A surface that sets a run of acidic loop residues beside a hydrophobic patch poses an awkward problem: a binder must compensate for the water it strips from carboxylates while also fitting nonpolar side chains close by. That was the site here, on a DUF6894 domain-containing protein from an unclassified Sphingomonas, and the binder was an antibody Fv.

Target sequence: MTIYFFNIIEGDEYISDLEGIDCSDLAAVQKAAIAGASGLIAEAMKKGEQDYRGRFEVADERGATVLSLAFACPITIKIIPPLAKES

Starting design: VH: DVQLVESGGGLVQPGGSRKLSCSASGFTPNIEEMHWVRQAPEKGLEWVAYISVVGDVIYYADTVKGRFTISRDDPKNTLFLQMTSLRSEDTAMYYCVRTGNAYGGQLEIFWGQGTTLTVSS VL: DIVMTQATSSVPVTPGESVSISCRSSKSLVSLNGVTYLYWFLQRPGQSPQLLIYRVSTRSSGVPDRFSGSGSGTAFTLTISRLEAEDVGVYYCMQRYRSRWTFGAGTKLELK

The two are predicted to dock like this:
Amino acid sequence: MTIYFFNIIEGDEYISDLEGIDCSDLAAVQKAAIAGASGLIAEAMKKGEQDYRGRFEVADERGATVLSLAFACPITIKIIPPLAKES
Amino acid sequence: DVQLVESGGGLVQPGGSRKLSCSASGFTPNIEEMHWVRQAPEKGLEWVAYISVVGDVIYYADTVKGRFTISRDDPKNTLFLQMTSLRSEDTAMYYCVRTGNAYGGQLEIFWGQGTTLTVSS
Amino acid sequence: DIVMTQATSSVPVTPGESVSISCRSSKSLVSLNGVTYLYWFLQRPGQSPQLLIYRVSTRSSGVPDRFSGSGSGTAFTLTISRLEAEDVGVYYCMQRYRSRWTFGAGTKLELK
């Protein structure tokens, strides 16, 4: 069991995770990354974003990348006109 | 409007059992890494237990190992602390504590208002 | 096992003054990645604790700049400049090691 650091690439920004997340193995790292991506997408939706994309670059305590996970969520919301009366 | 609400405290006899609950809301996601921390009357803070994001890593303070079990129900956004073989020294305010937002690099630690457990004959 | 020591249990204070609170660990808190996981919390009377400072010197969101943290290795200090009446309460240092937490015993600030 060890601490993994879920660094994020968003567009041209690199965001370091200095706190880390404790995971028992790489399968748990993948589950945590998927949960994190889902949360980030949900936050982008609350802000009204129409497209959100990023990538996790997960590192171990030595700084070695152990998982790279890309995520993207295009969002389309359309207003449908009310039904018109035909008579 | 971030909220953590503990429940399930009250009066229990020594040797008894009690399950505490903590409901999370307003977070995205509602539960990340979670801790229980307790505070005996007019005493300091004592860390009790930890559960990881996916629930695969769990740690306990030595004072509660073998008697307390932390668990989580993510669909219900709820954290639990099952307590057995309760002793008078377990009397305390129990706080649910969430650590989050590690993905953005900024740490947030939120504490609930606590629920009081009294272990007395 | 890491022990966190706050040698001073209570400090009488007056609004406007500067106050420093000390915290020591029994072992170095510097982790393999070079980060020091040392935190400060304030518990105001009748309230839950709140995070003030993390990773030695980083202020949590919404914490006024009169709160500052410093230190390294085994010795840490929280400094409150221009103390205000609402700053009274109990201050706890805490260390994190592999998701385990250890608190100091607390230092209470009280109005004279």

The structures and the direction of every binding change were computed, and none was checked by measurement. Numbering runs sequentially along each chain rather than by an antibody scheme. Antibody residues are marked heavy or light, and all others are the target's.

Trial 1 changed light R to N at position 96, and predicted binding weakened sharply relative to the starting design. This CDR-L3 arginine had formed a salt bridge with target E19 and hydrogen-bonded to its backbone. The variant could not be placed reliably on the target, but a short, neutral amide presumably lacked both the reach and the charge for that job.

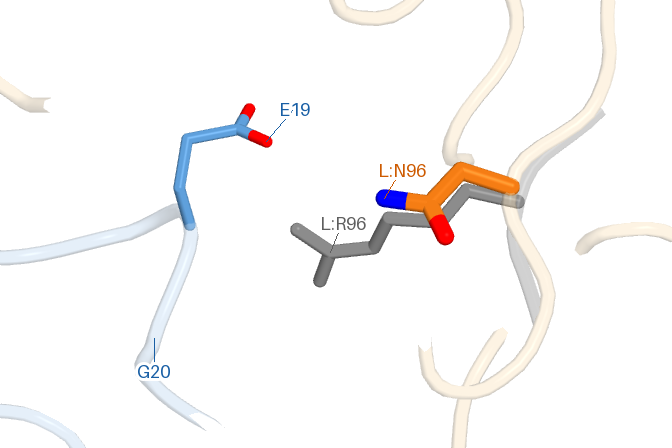
Light R to N at position 96 is shown near E19 and G20, with the old side chain gray, the new one orange and target residues blue. In every panel, a dashed line is a polar contact in that particular model; the text counts only contacts that most of the models share.

Trial 2 combined heavy Y to N at position 59 with light N to D at position 33, and computed binding was much weaker. Heavy Y59 had hydrogen-bonded to target D22, while light N33 only grazed F5, L18 and E61. No dependable binding geometry emerged. Losing the hydrogen bond and putting an acid near E61 were both plausible causes.

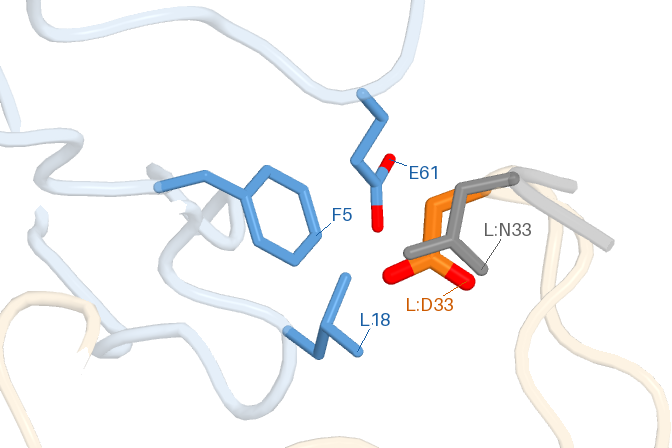
Light N to D at position 33 is shown with target F5, L18 and E61.

Trial 3 made heavy I to L at position 31 and heavy A to F at position 102, and the prediction was a gain in binding. Heavy position 31 made no lasting contact either way. In CDR-H3, heavy A102 had merely brushed D17, whereas the phenylalanine packed against F6, I21, G36 and F56. Its neighbour, heavy Y103, gave up F6, I21 and a hydrogen bond to the A32 backbone, and picked up L40. Fuller coverage of the hydrophobic patch may have helped, although neither edit was tested alone. Both were kept, and this became the current lead.

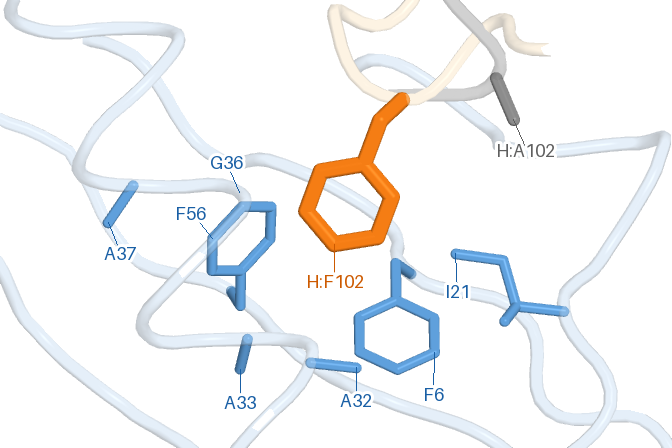
Heavy A to F at position 102 is shown with target F6, I21, G36 and F56.

Trial 4 changed light R to Y at position 96, and modelled engagement of the target fell steeply, leaving no trustworthy pose. Tyrosine offered bulk and a hydroxyl but could not form a salt bridge with E19. Together with the asparagine result, this suggested that the position needed arginine's positive charge.

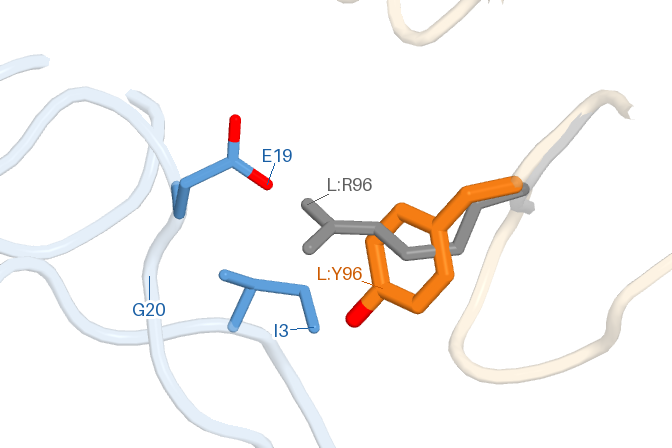
Light R to Y at position 96 is laid onto the earlier design's pose, beside target I3, E19 and G20.

Trial 5 changed heavy Y to H at position 50, and predicted binding weakened relative to the current lead. The tyrosine had rested against D22, and histidine hydrogen-bonded to it instead. However, heavy E33 now lay close to the like charge of D22 and lost I21, while heavy F102 lost F6 and I21. The repulsion and lost packing probably outweighed the new bond.

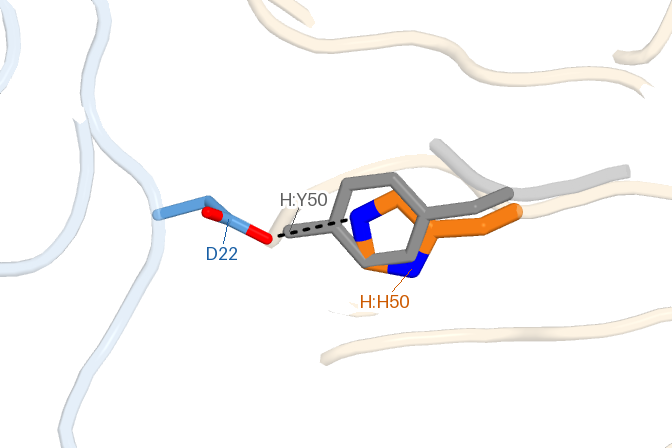
Heavy Y to H at position 50 is shown with target D22.

Trial 6 changed heavy G to N at position 100, and computed binding was tighter. Neither residue made a persistent contact with the target, so the contacts did not explain the gain. Replacing a flexible glycine may have restrained CDR-H3, but that was conjecture. The edit joined the current lead.

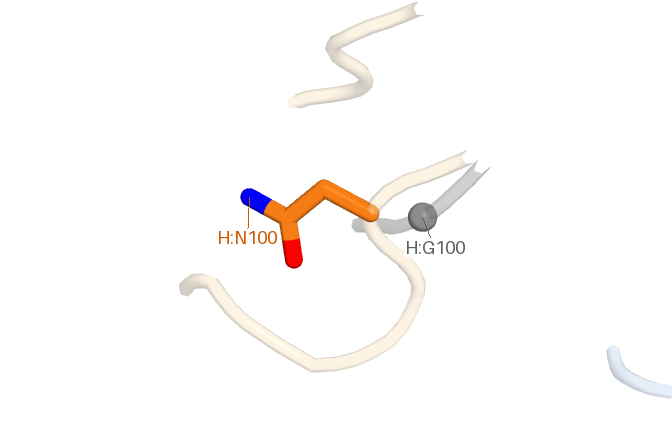
Heavy G to N at position 100 is shown, with no target residue near enough to draw.

Trial 7 paired heavy D to S at position 56 with light Y to F at position 54, and the prediction was a large loss of binding. Heavy D56 had hydrogen-bonded to both the backbone and side chain of S24, despite lying near the acidic D25. Light Y54, in the framework, only skimmed E19. Disturbing the S24 bonds seemed the likelier cause, but the edits came together and the variant's placement was uncertain.

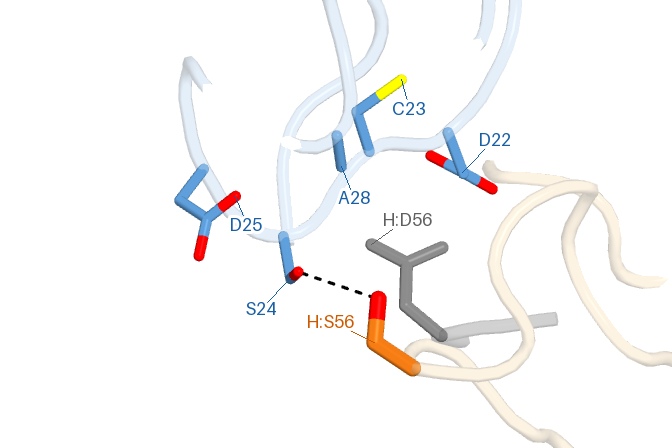
Heavy D to S at position 56 is shown with target D22, C23, S24 and D25.

Trial 8 changed heavy F to H at position 102, and modelled engagement stayed about the same. The more polar histidine left the hydrophobic patch and only brushed E43, while heavy Y103 moved onto F6, G36 and F56. Heavy T28 also lost its contacts with G39 and E43. The neighbouring aromatic ring apparently covered for the missing one. The current lead kept its phenylalanine.

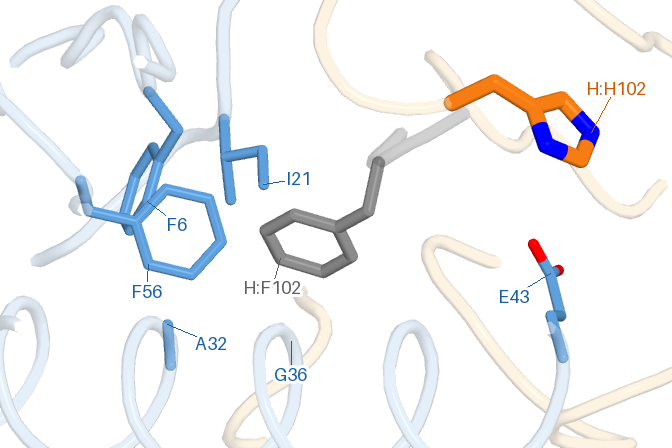
Heavy F to H at position 102 is shown with target F6, I21, G36, E43 and F56.

Trial 9 combined heavy E to Q at position 33, heavy G to R at position 105, light R to H at position 98 and light S to G at position 99, and predicted binding improved. Where glycine had hardly reached the target, heavy R105 formed a salt bridge with E10 and lay against I15. Heavy Q33 gave up packing on I21 and a hydrogen bond to the D22 backbone, but removed a negative charge beside an acidic loop.

Light H98 traded a salt bridge with E61 and a hydrogen bond to T2 for packing against T2 and I3 and a hydrogen bond to D22. Light G99 bonded to D22 as serine had, now through its backbone. Heavy Y50 gained a hydrogen bond to D22 as heavy Y59 lost one, and heavy Y103 took over the hydrophobic patch from heavy F102. Better charge complementarity was a reasonable reading, though no single edit could be credited. All four entered the current lead.

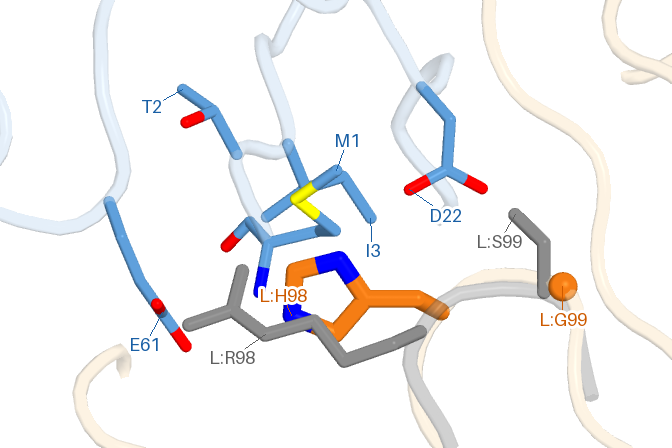
Light R to H at position 98 and light S to G at position 99 are shown with target T2, I3, D22 and E61.

Trial 10 made heavy N to L at position 101 and heavy G to Y at position 104, and computed binding was weaker. Heavy N101 had hydrogen-bonded to D17 and packed against E19, whereas leucine touched I21 instead. Heavy Y104 reached I8, I15 and L40, where glycine had made little contact, but heavy Y103 lost F6, G36 and F56 as heavy F102 moved back in. The added packing apparently did not repay the lost bond and the rearrangement.

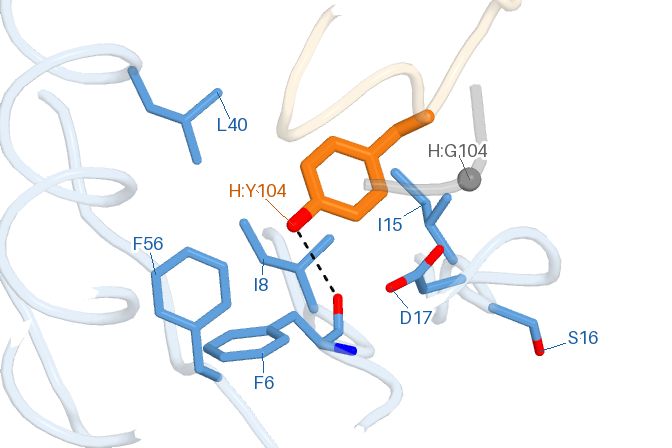
Heavy G to Y at position 104 is shown with target I8, I15, D17 and L40.

Trial 11 paired heavy R to Y at position 105 with light G to N at position 99, and the prediction was a loss of binding. Heavy Y105 kept I15 but replaced the E10 salt bridge with a neutral hydrogen bond. Light N99 still bonded to D22, while heavy Y50 no longer did. Either the missing charge or crowding around D22 could have been responsible.

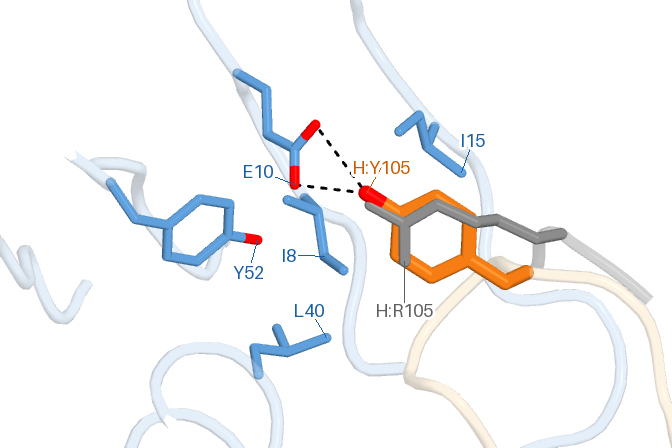
Heavy R to Y at position 105 is shown with target I8, E10 and I15.

Trial 12 made heavy D to E at position 56 and heavy Y to W at position 103, and modelled engagement waned. The glutamate preserved the S24 hydrogen bonds and added contact with A28. Heavy Y103 had covered F6, I21, G36, L40 and F56, but tryptophan retained only L40. That pointed to a poor fit for the larger ring, without isolating it as the cause.

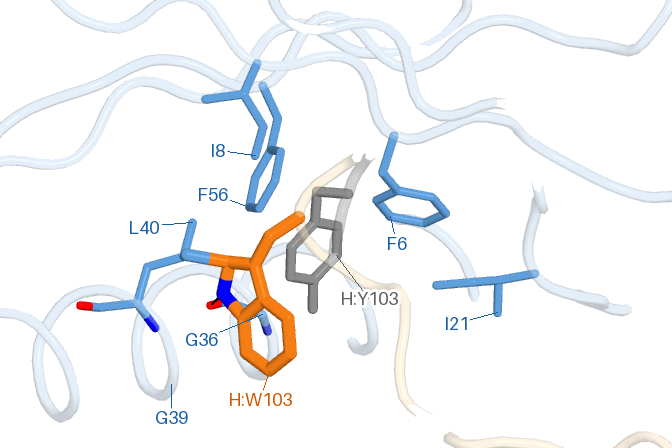
Heavy Y to W at position 103 is shown with target F6, I21, G36, L40 and F56.

Trial 13 combined heavy V to K at position 57 with heavy N to H at position 101, and predicted binding weakened. Lysine kept valine's contacts with D22 and S24, lost C23 and formed no salt bridge. Heavy H101 exchanged D17 and E19 for I21, and heavy Y50 let go of D22 as heavy Y59 regained it. Simply placing a cation near acids seemed insufficient to offset those changes.

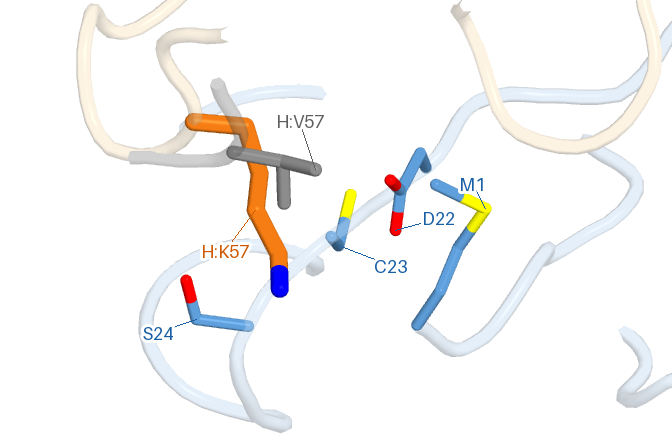
Heavy V to K at position 57 is shown with target M1, D22, C23 and S24.

Trial 14 made heavy N to D at position 101, light N to E at position 33, light Y to K at position 39 and light R to P at position 55, and computed binding was much weaker. Heavy D101 faced D17 with a like charge in place of a hydrogen bond, and light E33 pressed another acid against E61. Light K39 turned a hydrogen bond to E19 into a salt bridge, but proline erased light R55's own bridge to E19 and its packing against L18. Several penalties probably accumulated.

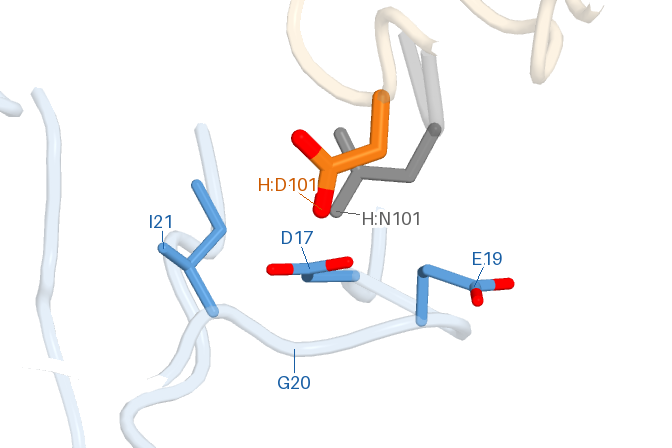
Heavy N to D at position 101 is shown with target D17, E19, G20 and I21.

Trial 15 paired heavy N to E at position 101 with heavy Y to L at position 103, and the prediction was a loss of binding. Heavy E101 found a hydrogen bond to the G20 backbone but brought its charge close to D17. Heavy L103 only grazed L40 and E43, and heavy F102 stepped onto F6 and I21. Repulsion, incomplete cover of the patch, or both could have accounted for the result.

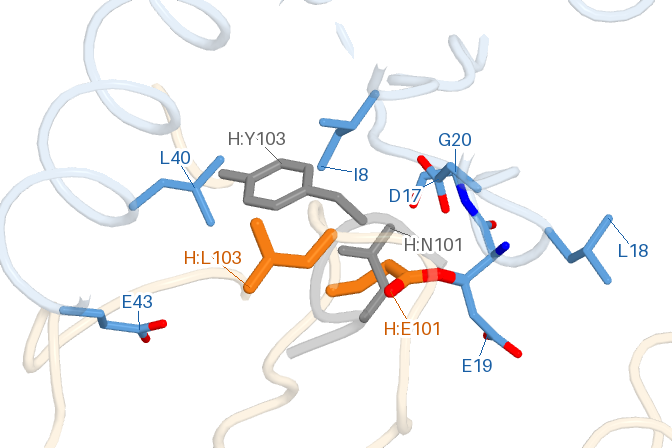
Heavy Y to L at position 103 and heavy N to E at position 101 are shown with target D17, E19, G20, L40 and E43.

Trial 16 combined heavy N to L at position 101, light S to G at position 31, light L to M at position 32 and light Y to W at position 54, and modelled engagement declined. Heavy L101 packed against E19 and I21 but could not hydrogen-bond to D17. Light G31 lost a faint contact with E61, light M32 kept leucine's packing there, and light W54 settled against E19. Heavy T28 also lost its hydrogen bond to E43. New packing again seemed a poor exchange for polar contacts.

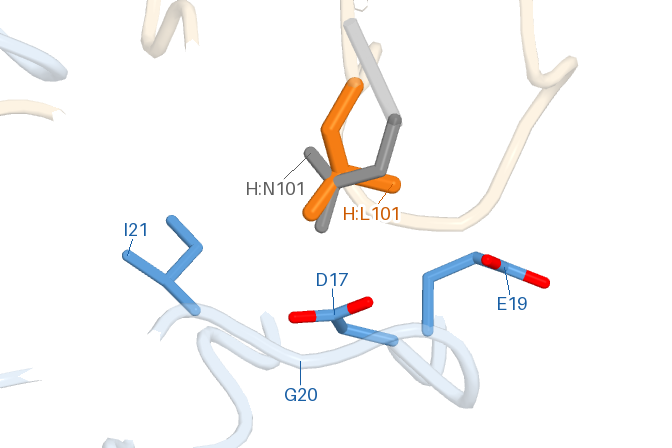
Heavy N to L at position 101 is shown with target D17, E19, G20 and I21.

The best design overall came from trial 9 and was predicted to bind far better than the start, with a confidently modelled interface. It carried heavy L31, heavy Q33, heavy N100, heavy F102, heavy R105, light H98 and light G99.

Final design: VH: DVQLVESGGGLVQPGGSRKLSCSASGFTPNLEQMHWVRQAPEKGLEWVAYISVVGDVIYYADTVKGRFTISRDDPKNTLFLQMTSLRSEDTAMYYCVRTNNFYGRQLEIFWGQGTTLTVSS VL: DIVMTQATSSVPVTPGESVSISCRSSKSLVSLNGVTYLYWFLQRPGQSPQLLIYRVSTRSSGVPDRFSGSGSGTAFTLTISRLEAEDVGVYYCMQRYHGRWTFGAGTKLELK

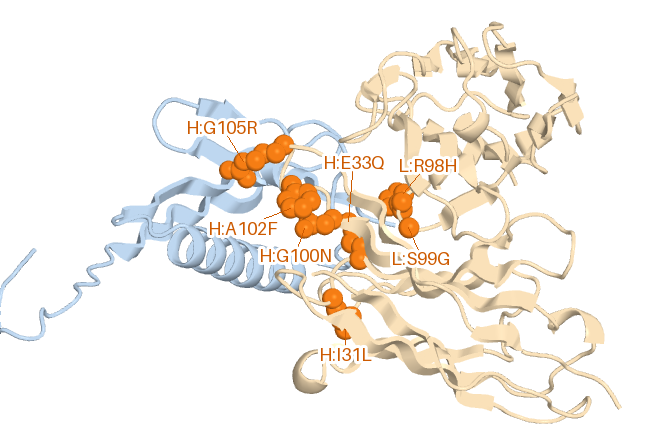
The whole final complex is shown with the target pale blue, the binder pale orange and side chains that differ from the start as orange spheres.

The predictions favored well-placed cations and hydrogen-bond donors along the acidic loop. Target E19 was held by light R96, light R55 and light Y39, with light Y37 on the adjacent backbone, and the evidence was cleanest for arginine at light position 96. Target D22 took neutral partners in heavy Y50, light H98 and the backbone of light G99. Elsewhere, the favored design used a carboxylate at heavy position 56 for S24, arginine at heavy position 105 for E10, and a small neutral amide at heavy position 101 for D17. Every replacement of that amide fared worse, though always alongside other edits.

For the patch around F6, I21 and F56, the predictions favored a phenylalanine or tyrosine ring from heavy position 102 or 103, and they preferred asparagine to glycine at nearby heavy position 100. They argued against removing the arginines around E19 and, less directly, against adding acids near D17 or E61, putting tryptophan or leucine at heavy position 103, or trading established polar contacts for extra hydrophobic bulk.